# Mutating a minibinder against a DksA/TraR zinc finger protein

The target is the zinc finger DksA/TraR C4-type domain-containing protein from Candidatus Moranbacteria.

Target sequence: METKKLEELKKSLQEEKKDLEENLKKIAKPINIQEGDYETSFEDIGTDKNDSATEVDQYTQNLSVESSLEKKLQNVLDALEKIEKGNYGKCEKCGKDIPLERLVANPSARICMDCS

Starting binder, the first template: SRLERRIEELREALRQGKEAEAVRAMAKMTFTKQLYAIKELYRRDREAGRLAQALAEKWGFGQ

Backbone model:
Amino acid sequence: METKKLEELKKSLQEEKKDLEENLKKIAKPINIQEGDYETSFEDIGTDKNDSATEVDQYTQNLSVESSLEKKLQNVLDALEKIEKGNYGKCEKCGKDIPLERLVANPSARICMDCS
Amino acid sequence: SRLERRIEELREALRQGKEAEAVRAMAKMTFTKQLYAIKELYRRDREAGRLAQALAEKWGFGQ
Repeated sequence: METKKLEELKKSLQEEKKDLEENLKKIAKPINIQEGDYETSFEDIGTDKNDSATEVDQYTQNLSVESSLEKKLQNVLDALEKIEKGNYGKCEKCGKDIPLERLVANPSARICMDCS
Repeated sequence: SRLERRIEELREALRQGKEAEAVRAMAKMTFTKQLYAIKELYRRDREAGRLAQALAEKWGFGQ
């Protein structure tokens, strides 16, 4: 994989990490710390970084969404670690290279197209 | 909104069978927006929602 492309994928992972952490903070940090009375802070969290969507903010307060965000964050962190160690882009099931087009679409992918 | 335009872009690409365009539209959204977009498409256009879910399973969006 070309160094320039690897740097682009690393940037995408870092941006995704930041976005996930910000969304998880909103779920875990109640705006009003009154018993049983939580409200979501309305903020522009987009990425498409410039988009503002109240509906997206309300959706992320769902507990099943929280679990999905936590799992995705772990995948992003693992991918960043693999980049540091120099073994990024290998399928965890078969050991073959994950196609670049899959990594461009989803930089935290663990599994190639054939094994998924 | 810009998110709304992306969701509609995704819906049109899926309905027209334009996989590469659908992948690009989905990949422009962060994970959180991908989850929202799939749910919203199901609400608006169940067939587009099914197609978006299949795309997500194939390419790893929203997962």

Every structure and binding outcome here is a computed prediction, and none comes from an experiment.

## 1. Arg2 to Leu

What does changing the binder's Arg2 to Leu do to the strength of the complex? Nothing notable is predicted. Arg2, in the first helix, rests against the target's Asp48, while leucine finds no lasting partner. Although arginine and aspartate have complementary charges, this pairing seems to contribute little. The template stays as it is.

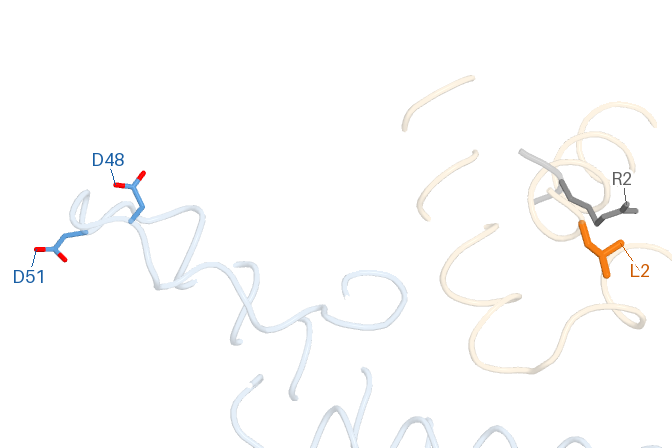
Arg2 to Leu beside the target's Asp48 and Asp51, with the old side chain in gray, the new one in orange and target residues in blue. Each close-up shows one of several predicted models, with close polar atoms joined by dashes; the description keeps to bonds found in a majority of the models.

## 2. Arg2 to Glu

After Arg2 to Glu, how well does this binder bind? Probably about as well as before, the prediction says. The contact with the target's Asp48 disappears and the binder shifts position. Even a reversed charge is tolerated beside this acidic stretch, and the template is unchanged.

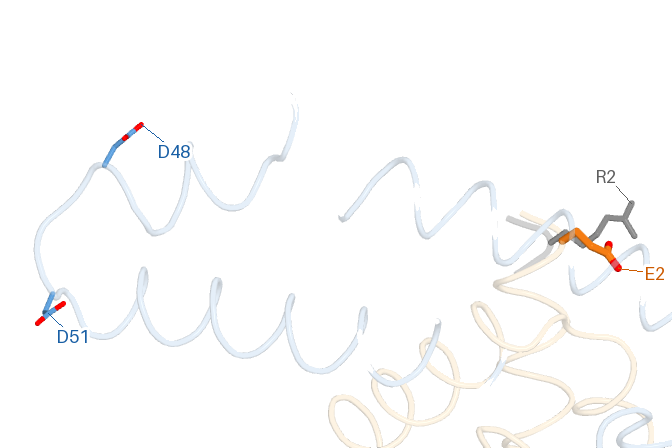
Arg2 to Glu, with the target's Asp48 and Asp51.

## 3. Tyr42 to Arg and Arg46 to Pro

True or false: the mutant with Tyr42 to Arg and Arg46 to Pro binds less tightly than the template? False; it is predicted to bind more tightly. Position 42, in the binder's third helix, and position 46, in its fourth, have no persistent contact with the target before or after, so contacts do not explain the gain. Proline can stiffen the start of a helix, but neither mutation can be credited alone. Both enter the template.

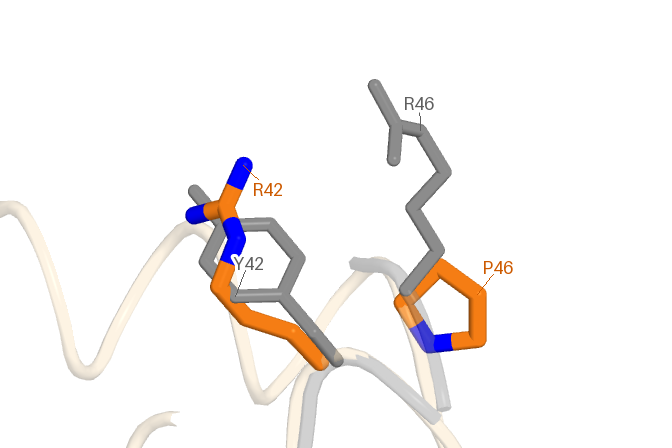
Tyr42 to Arg and Arg46 to Pro, with no target residue near enough to draw.

## 4. Leu3 to Arg and Thr30 to Asn

Were the binder to carry Leu3 to Arg and Thr30 to Asn, how would it fare? It is expected to do far worse than the template. Leu3, in the first helix, grazes the target's Val56, a touch that arginine does not keep. Thr30, in a binder loop, lies against the target's Asp19 and hydrogen bonds to it, whereas asparagine only brushes it.

The binder also moves, separating its Ala27 from the target's Ala105 and its Thr32 from the target's Thr60, and breaking the backbone hydrogen bond between its Phe31 and the target's Glu16. Asparagine may have the wrong shape to replace threonine here, though either mutation could be responsible. Neither is kept.

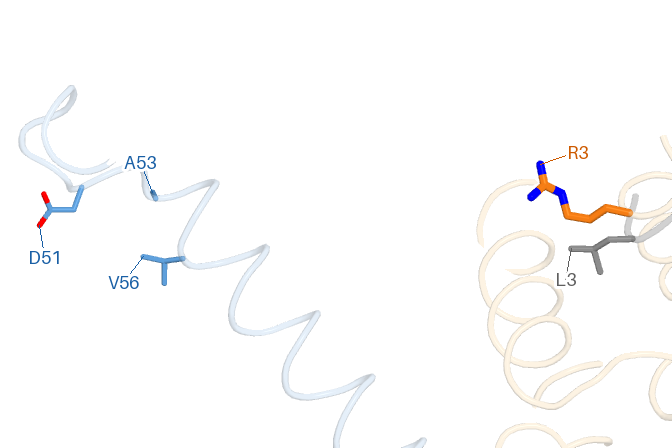
Leu3 to Arg, with the target's Asp51, Ala53 and Val56.

## 5. Lys33 to Tyr and Phe61 to Val

What do Lys33 to Tyr and Phe61 to Val do to the complex? Its computed strength hardly changes. Lys33, in the third helix, lightly touches the target's Asn50 and Val56, while tyrosine holds neither. In the binder's tail, valine meets the target's Ala105 as phenylalanine does, suggesting that an aromatic ring is unnecessary there. The binder shifts, its Thr32 and Tyr36 leaving the target's Thr60 and Glu55 respectively. The template stands.

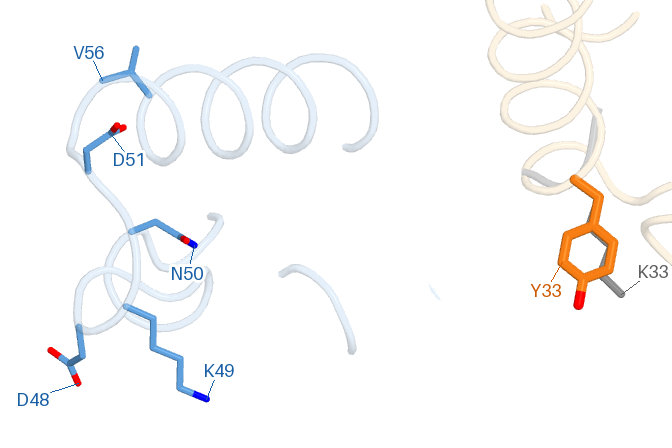
Lys33 to Tyr, with the target's Asp48, Lys49, Asn50, Asp51 and Val56.

## 6. Arg24 to Leu

After Arg24 to Leu, how well does this binder bind? Less well than before, according to the prediction. Neither side chain at this second-helix position engages the target steadily, so the contacts offer no explanation. Arginine may help through the binder's own fold or overall charge, and it stays in the template.

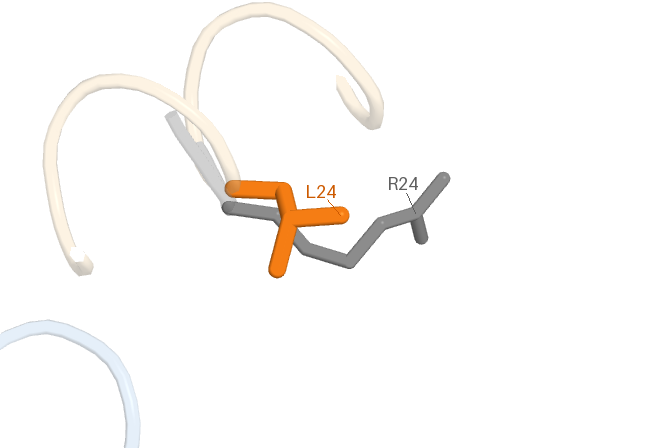
Arg24 to Leu, with no target residue close enough to show.

## 7. Lys28 to Ile and Lys58 to Gln

True or false: Lys28 to Ile with Lys58 to Gln loosens binding? True, and the predicted loss is large. Position 28, in the second helix, has no regular target partner with either residue. In the fourth helix, Gln58 preserves lysine's backbone hydrogen bond to the target's Arg102 and its contact with the target's Met113.

The losses appear elsewhere: the binder's Thr30 stops hydrogen bonding to the target's Asp19, and its Thr32 no longer rests on the target's Asn23. Branched isoleucine might disturb the nearby binder loop, or removing two positive charges might matter. The template keeps both lysines.

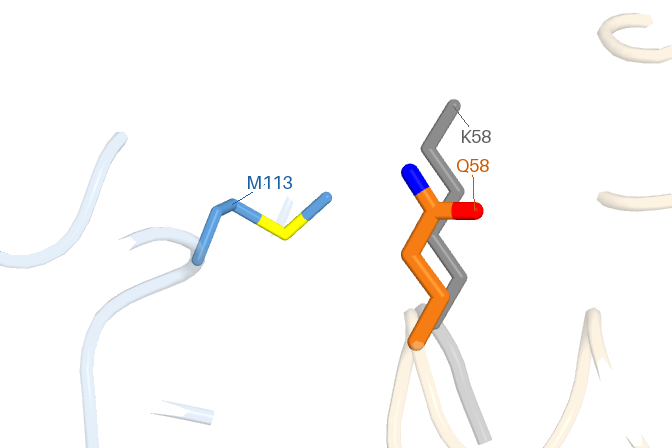
Lys58 to Gln, with the target's Met113.

## 8. Val23 to Trp and Lys33 to Trp

Were the binder to carry Val23 to Trp and Lys33 to Trp, how would it fare? Worse than the template, as modelled. Val23, in the second helix, just reaches the target's Ala105, while tryptophan lies against both that residue and neighboring Val104. Trp33 replaces lysine's light touches with fuller contact on the target's Val56, and the binder's Gln63 gains a backbone hydrogen bond to the target's Asn106.

In exchange, the binder's Ala27 leaves the target's Ala105, and its Thr30 loses both packing and hydrogen bonding with the target's Asp19. The bulky rings may win new contacts by displacing more useful ones. Both mutations are dropped.

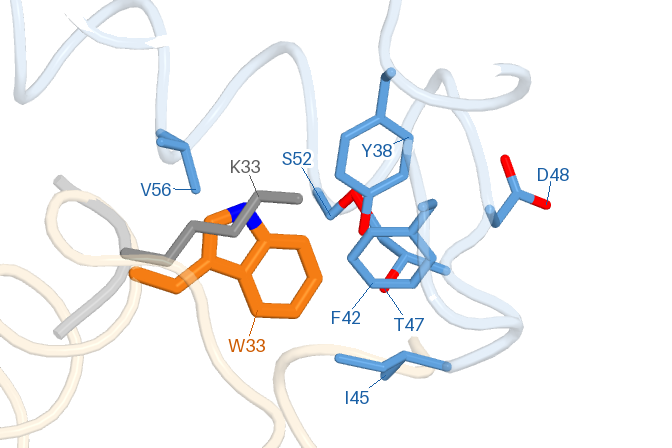
Lys33 to Trp, with the target's Tyr38, Phe42, Ile45, Thr47, Asp48, Ser52 and Val56.

## 9. Arg2 to His

What does Arg2 to His do to the strength of the complex? Nothing notable, by prediction. In the current template, Arg2 only skims the target's Asp51, and the shorter histidine makes no sustained contact. There appears to be little to lose here, and the template is retained.

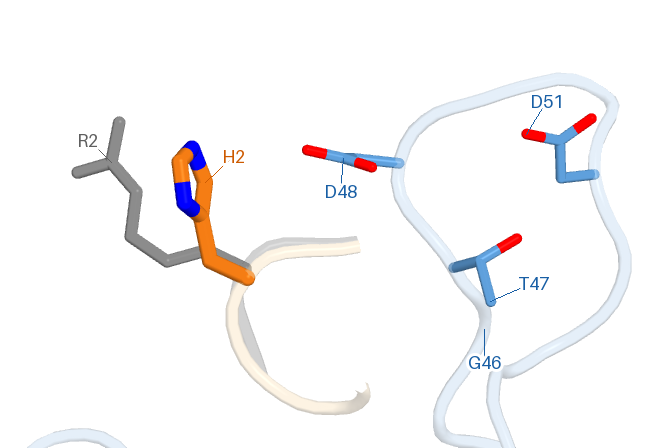
Arg2 to His, with the target's Gly46, Thr47, Asp48 and Asp51.

## 10. Lys33 to Glu

After Lys33 to Glu, how well does this binder bind? It is expected to bind about as well as before. Glutamate gives up lysine's faint contacts with the target's Asn50 and Val56. The binder resettles, losing the contact of its Ala27 with the target's Ala105 and the hydrogen bonds from its Thr30 and Phe31 to the target's Asp19 and Glu16.

These same contacts vanish in some weaker mutants, so their loss alone need not lower predicted affinity. The template keeps Lys33.

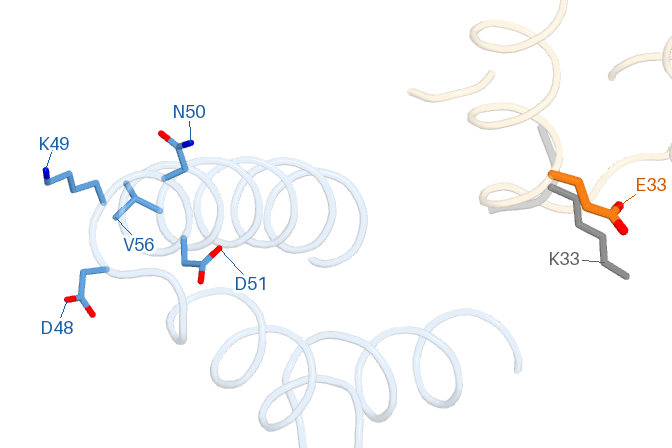
Lys33 to Glu, with the target's Asp48, Lys49, Asn50, Asp51 and Val56.

## 11. Lys28 to Arg

True or false: the Lys28 to Arg mutant binds less tightly than the template? False; predicted binding is roughly equal. Neither residue keeps hold of the target. Both are long, positively charged and comfortable in a helix, which may be why they are interchangeable here. Lysine remains.

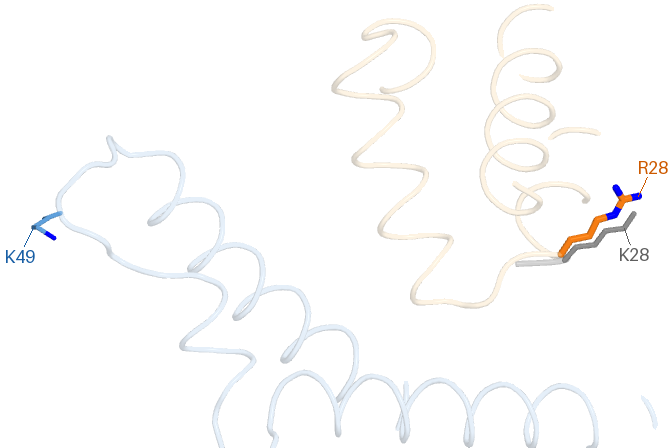
Lys28 to Arg, with the target's Lys49.

## 12. Lys33 to Asn and Trp59 to Glu

Were the binder to carry Lys33 to Asn and Trp59 to Glu, how would it fare? Far worse than the template, the prediction says. The mutant cannot be placed reliably on the target, so its contacts are unknown. In the template, Lys33 is peripheral, while Trp59 in the fourth helix spreads across the target's Glu101, Arg102 and Met113.

Glutamate removes that broad ring and would bring a negative charge near the target's Glu101. Since binder position 33 tolerates other changes, losing tryptophan is the likelier cause, though it is not tested alone. Neither mutation carries forward.

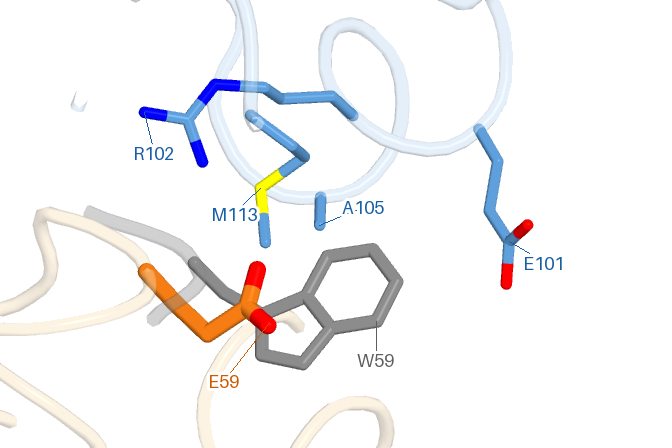
Trp59 to Glu, with the target's Glu101, Arg102, Ala105 and Met113.

## 13. Thr30 to Ile and Phe61 to Leu

What do Thr30 to Ile and Phe61 to Leu do to the complex? They are predicted to weaken it. Isoleucine lies against the target's Glu16 and Asp19 but lacks the hydroxyl with which threonine bonds to that aspartate. Leucine merely grazes the target's Ala105 and Asn106, where phenylalanine sits firmly on the alanine.

As the binder shifts, its Phe31 leaves the target's Leu20, and its Thr32 loses a hydrogen bond to the target's Asn23 and contact with the target's Thr60. A nonpolar group beside two acids seems a poor match, although leucine may share the blame. The template is unchanged.

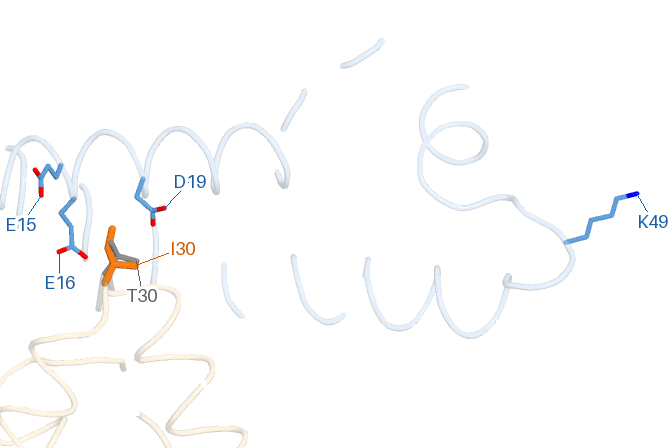
Thr30 to Ile, with the target's Glu15, Glu16, Asp19 and Lys49.

## 14. Lys28 to Glu and Met29 to Glu

After Lys28 to Glu and Met29 to Glu, how well does this binder bind? Much less well, by prediction, and no trustworthy bound arrangement emerges. Neither original residue has a stable target contact, but they lead directly into the binder's Thr30, Phe31 and Thr32. Two new acids could repel the target's acidic patches, or losing methionine could unsettle the binder's loop. Both mutations are discarded.

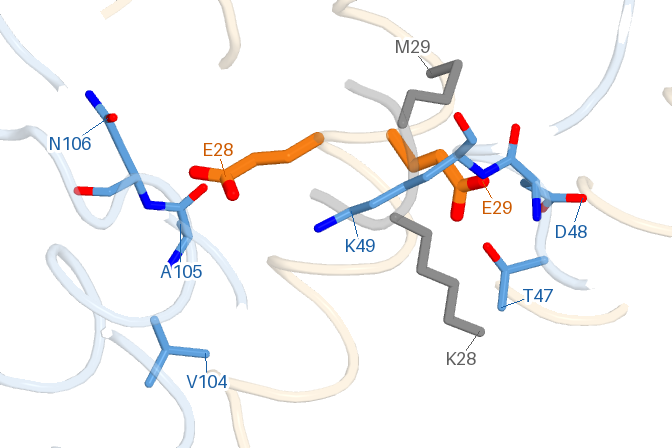
Lys28 to Glu and Met29 to Glu laid onto the template's pose, with the target's Thr47, Asp48, Lys49, Val104, Ala105 and Asn106.

## 15. Arg2 to Glu

True or false: Arg2 to Glu weakens binding now that the template carries Arg42 and Pro46? False; computed binding is again roughly equal. Only a glancing contact with the target's Asp51 is lost, and glutamate forms no durable replacement. The template keeps Arg2.

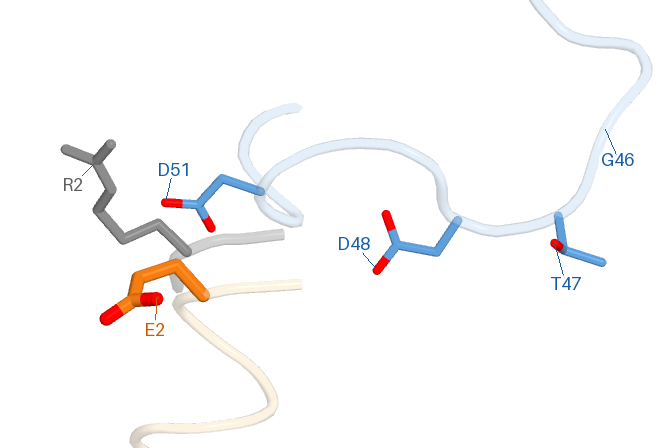
Arg2 to Glu, with the target's Gly46, Thr47, Asp48 and Asp51.

## 16. Leu35 to Met

Were the binder to carry Leu35 to Met, how would it fare? It is predicted to do better than the template. Leu35, in the third helix, leans on the target's Tyr59. Methionine keeps that contact and also reaches the target's Val65 and Ser68. Its longer, unbranched side chain probably follows this surface more easily while remaining nonpolar. Met35 joins the template.

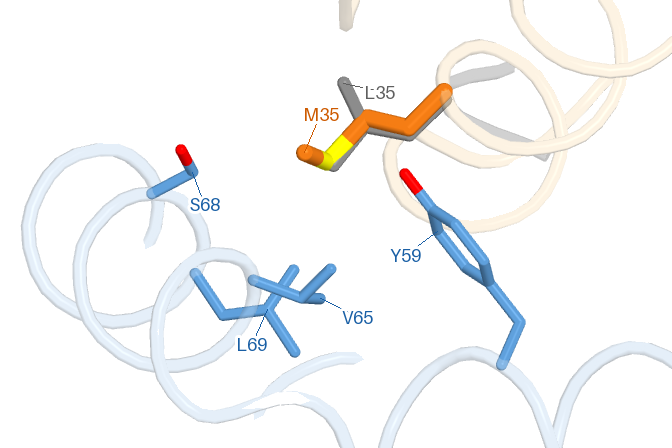
Leu35 to Met, with the target's Tyr59, Val65, Ser68 and Leu69.

## 17. Ala20 to Met and Phe61 to Met

What do Ala20 to Met and Phe61 to Met do to the complex? They strengthen it, as modelled. Position 20, in the second helix, has no consistent target contact before or after. Met61 takes over phenylalanine's place against the target's Ala105, while the binder's Phe31 loses contact with the target's Leu20.

These contacts do not account for the gain. Methionine might fit better at position 61 or support the binder's fold at position 20, but the effects cannot be separated. Both mutations are kept.

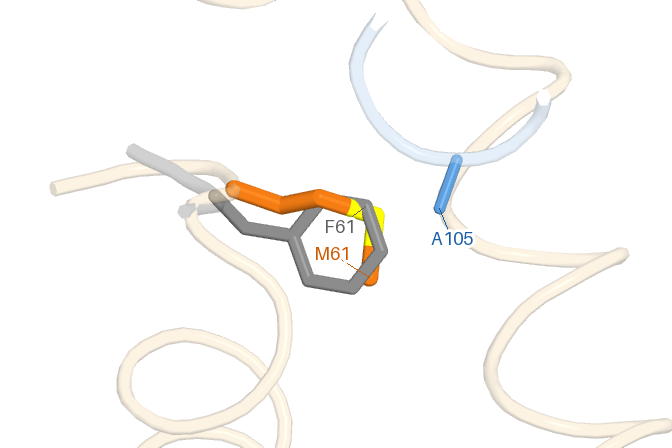
Phe61 to Met, with the target's Ala105.

## The resulting design and what the target favors

The best design carries Ala20 to Met, Leu35 to Met, Tyr42 to Arg, Arg46 to Pro and Phe61 to Met. It is predicted to bind far better than the starting binder, with a confidently modelled interface.

Its sequence is: SRLERRIEELREALRQGKEMEAVRAMAKMTFTKQMYAIKELRRRDPEAGRLAQALAEKWGMGQ

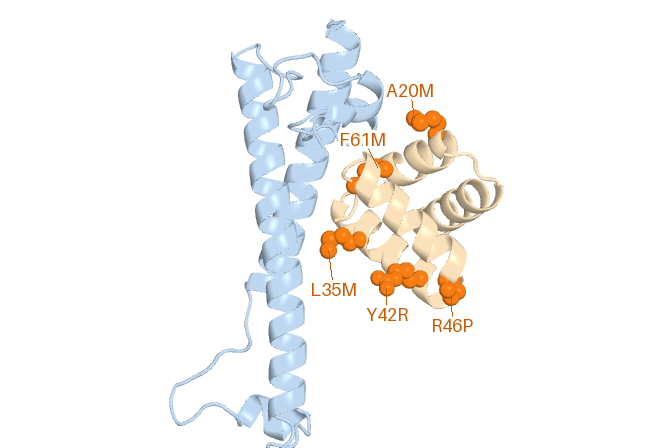
The whole final complex, with the target in pale blue, the binder in pale orange and side chains that differ from the start as orange spheres.

The predictions favor a binder that holds two patches. At the first, they favor small hydroxyl-bearing residues around an aromatic one. The binder's Thr30 and Thr32 both hydrogen bond to the target's Asp19 in the final complex, and Thr32 also meets the target's Asn23 and Leu69. Between them, Phe31 lies against the target's Leu69 and Lys72 and forms a backbone hydrogen bond with its Glu16. Binder positions 31 and 32 are never mutated, so their case rests on structure alone. Flexible, nonpolar methionine is favored over leucine at position 35, although only its contact with the target's Ser68 persists in the final design.

At the second patch, the predictions favor a broad aromatic side chain at binder position 59, covering the target's Glu101, Arg102 and Met113. The binder's Lys58 and Gly60 add backbone hydrogen bonds to the target's Arg102 and Asn106, while its nonpolar Ala27 and Met61 meet the target's Ala105.

Binder position 2 is permissive, and position 33 accepts either charge. The predictions favor keeping Arg24, Arg42 with Pro46, and a positive residue at 28 beside Met29, even though none grips the target. With the caution that the evidence comes from paired mutations, they argue against replacing Thr30, putting acids at 28 and 29 or at 59, and crowding positions 23 and 33 with tryptophan.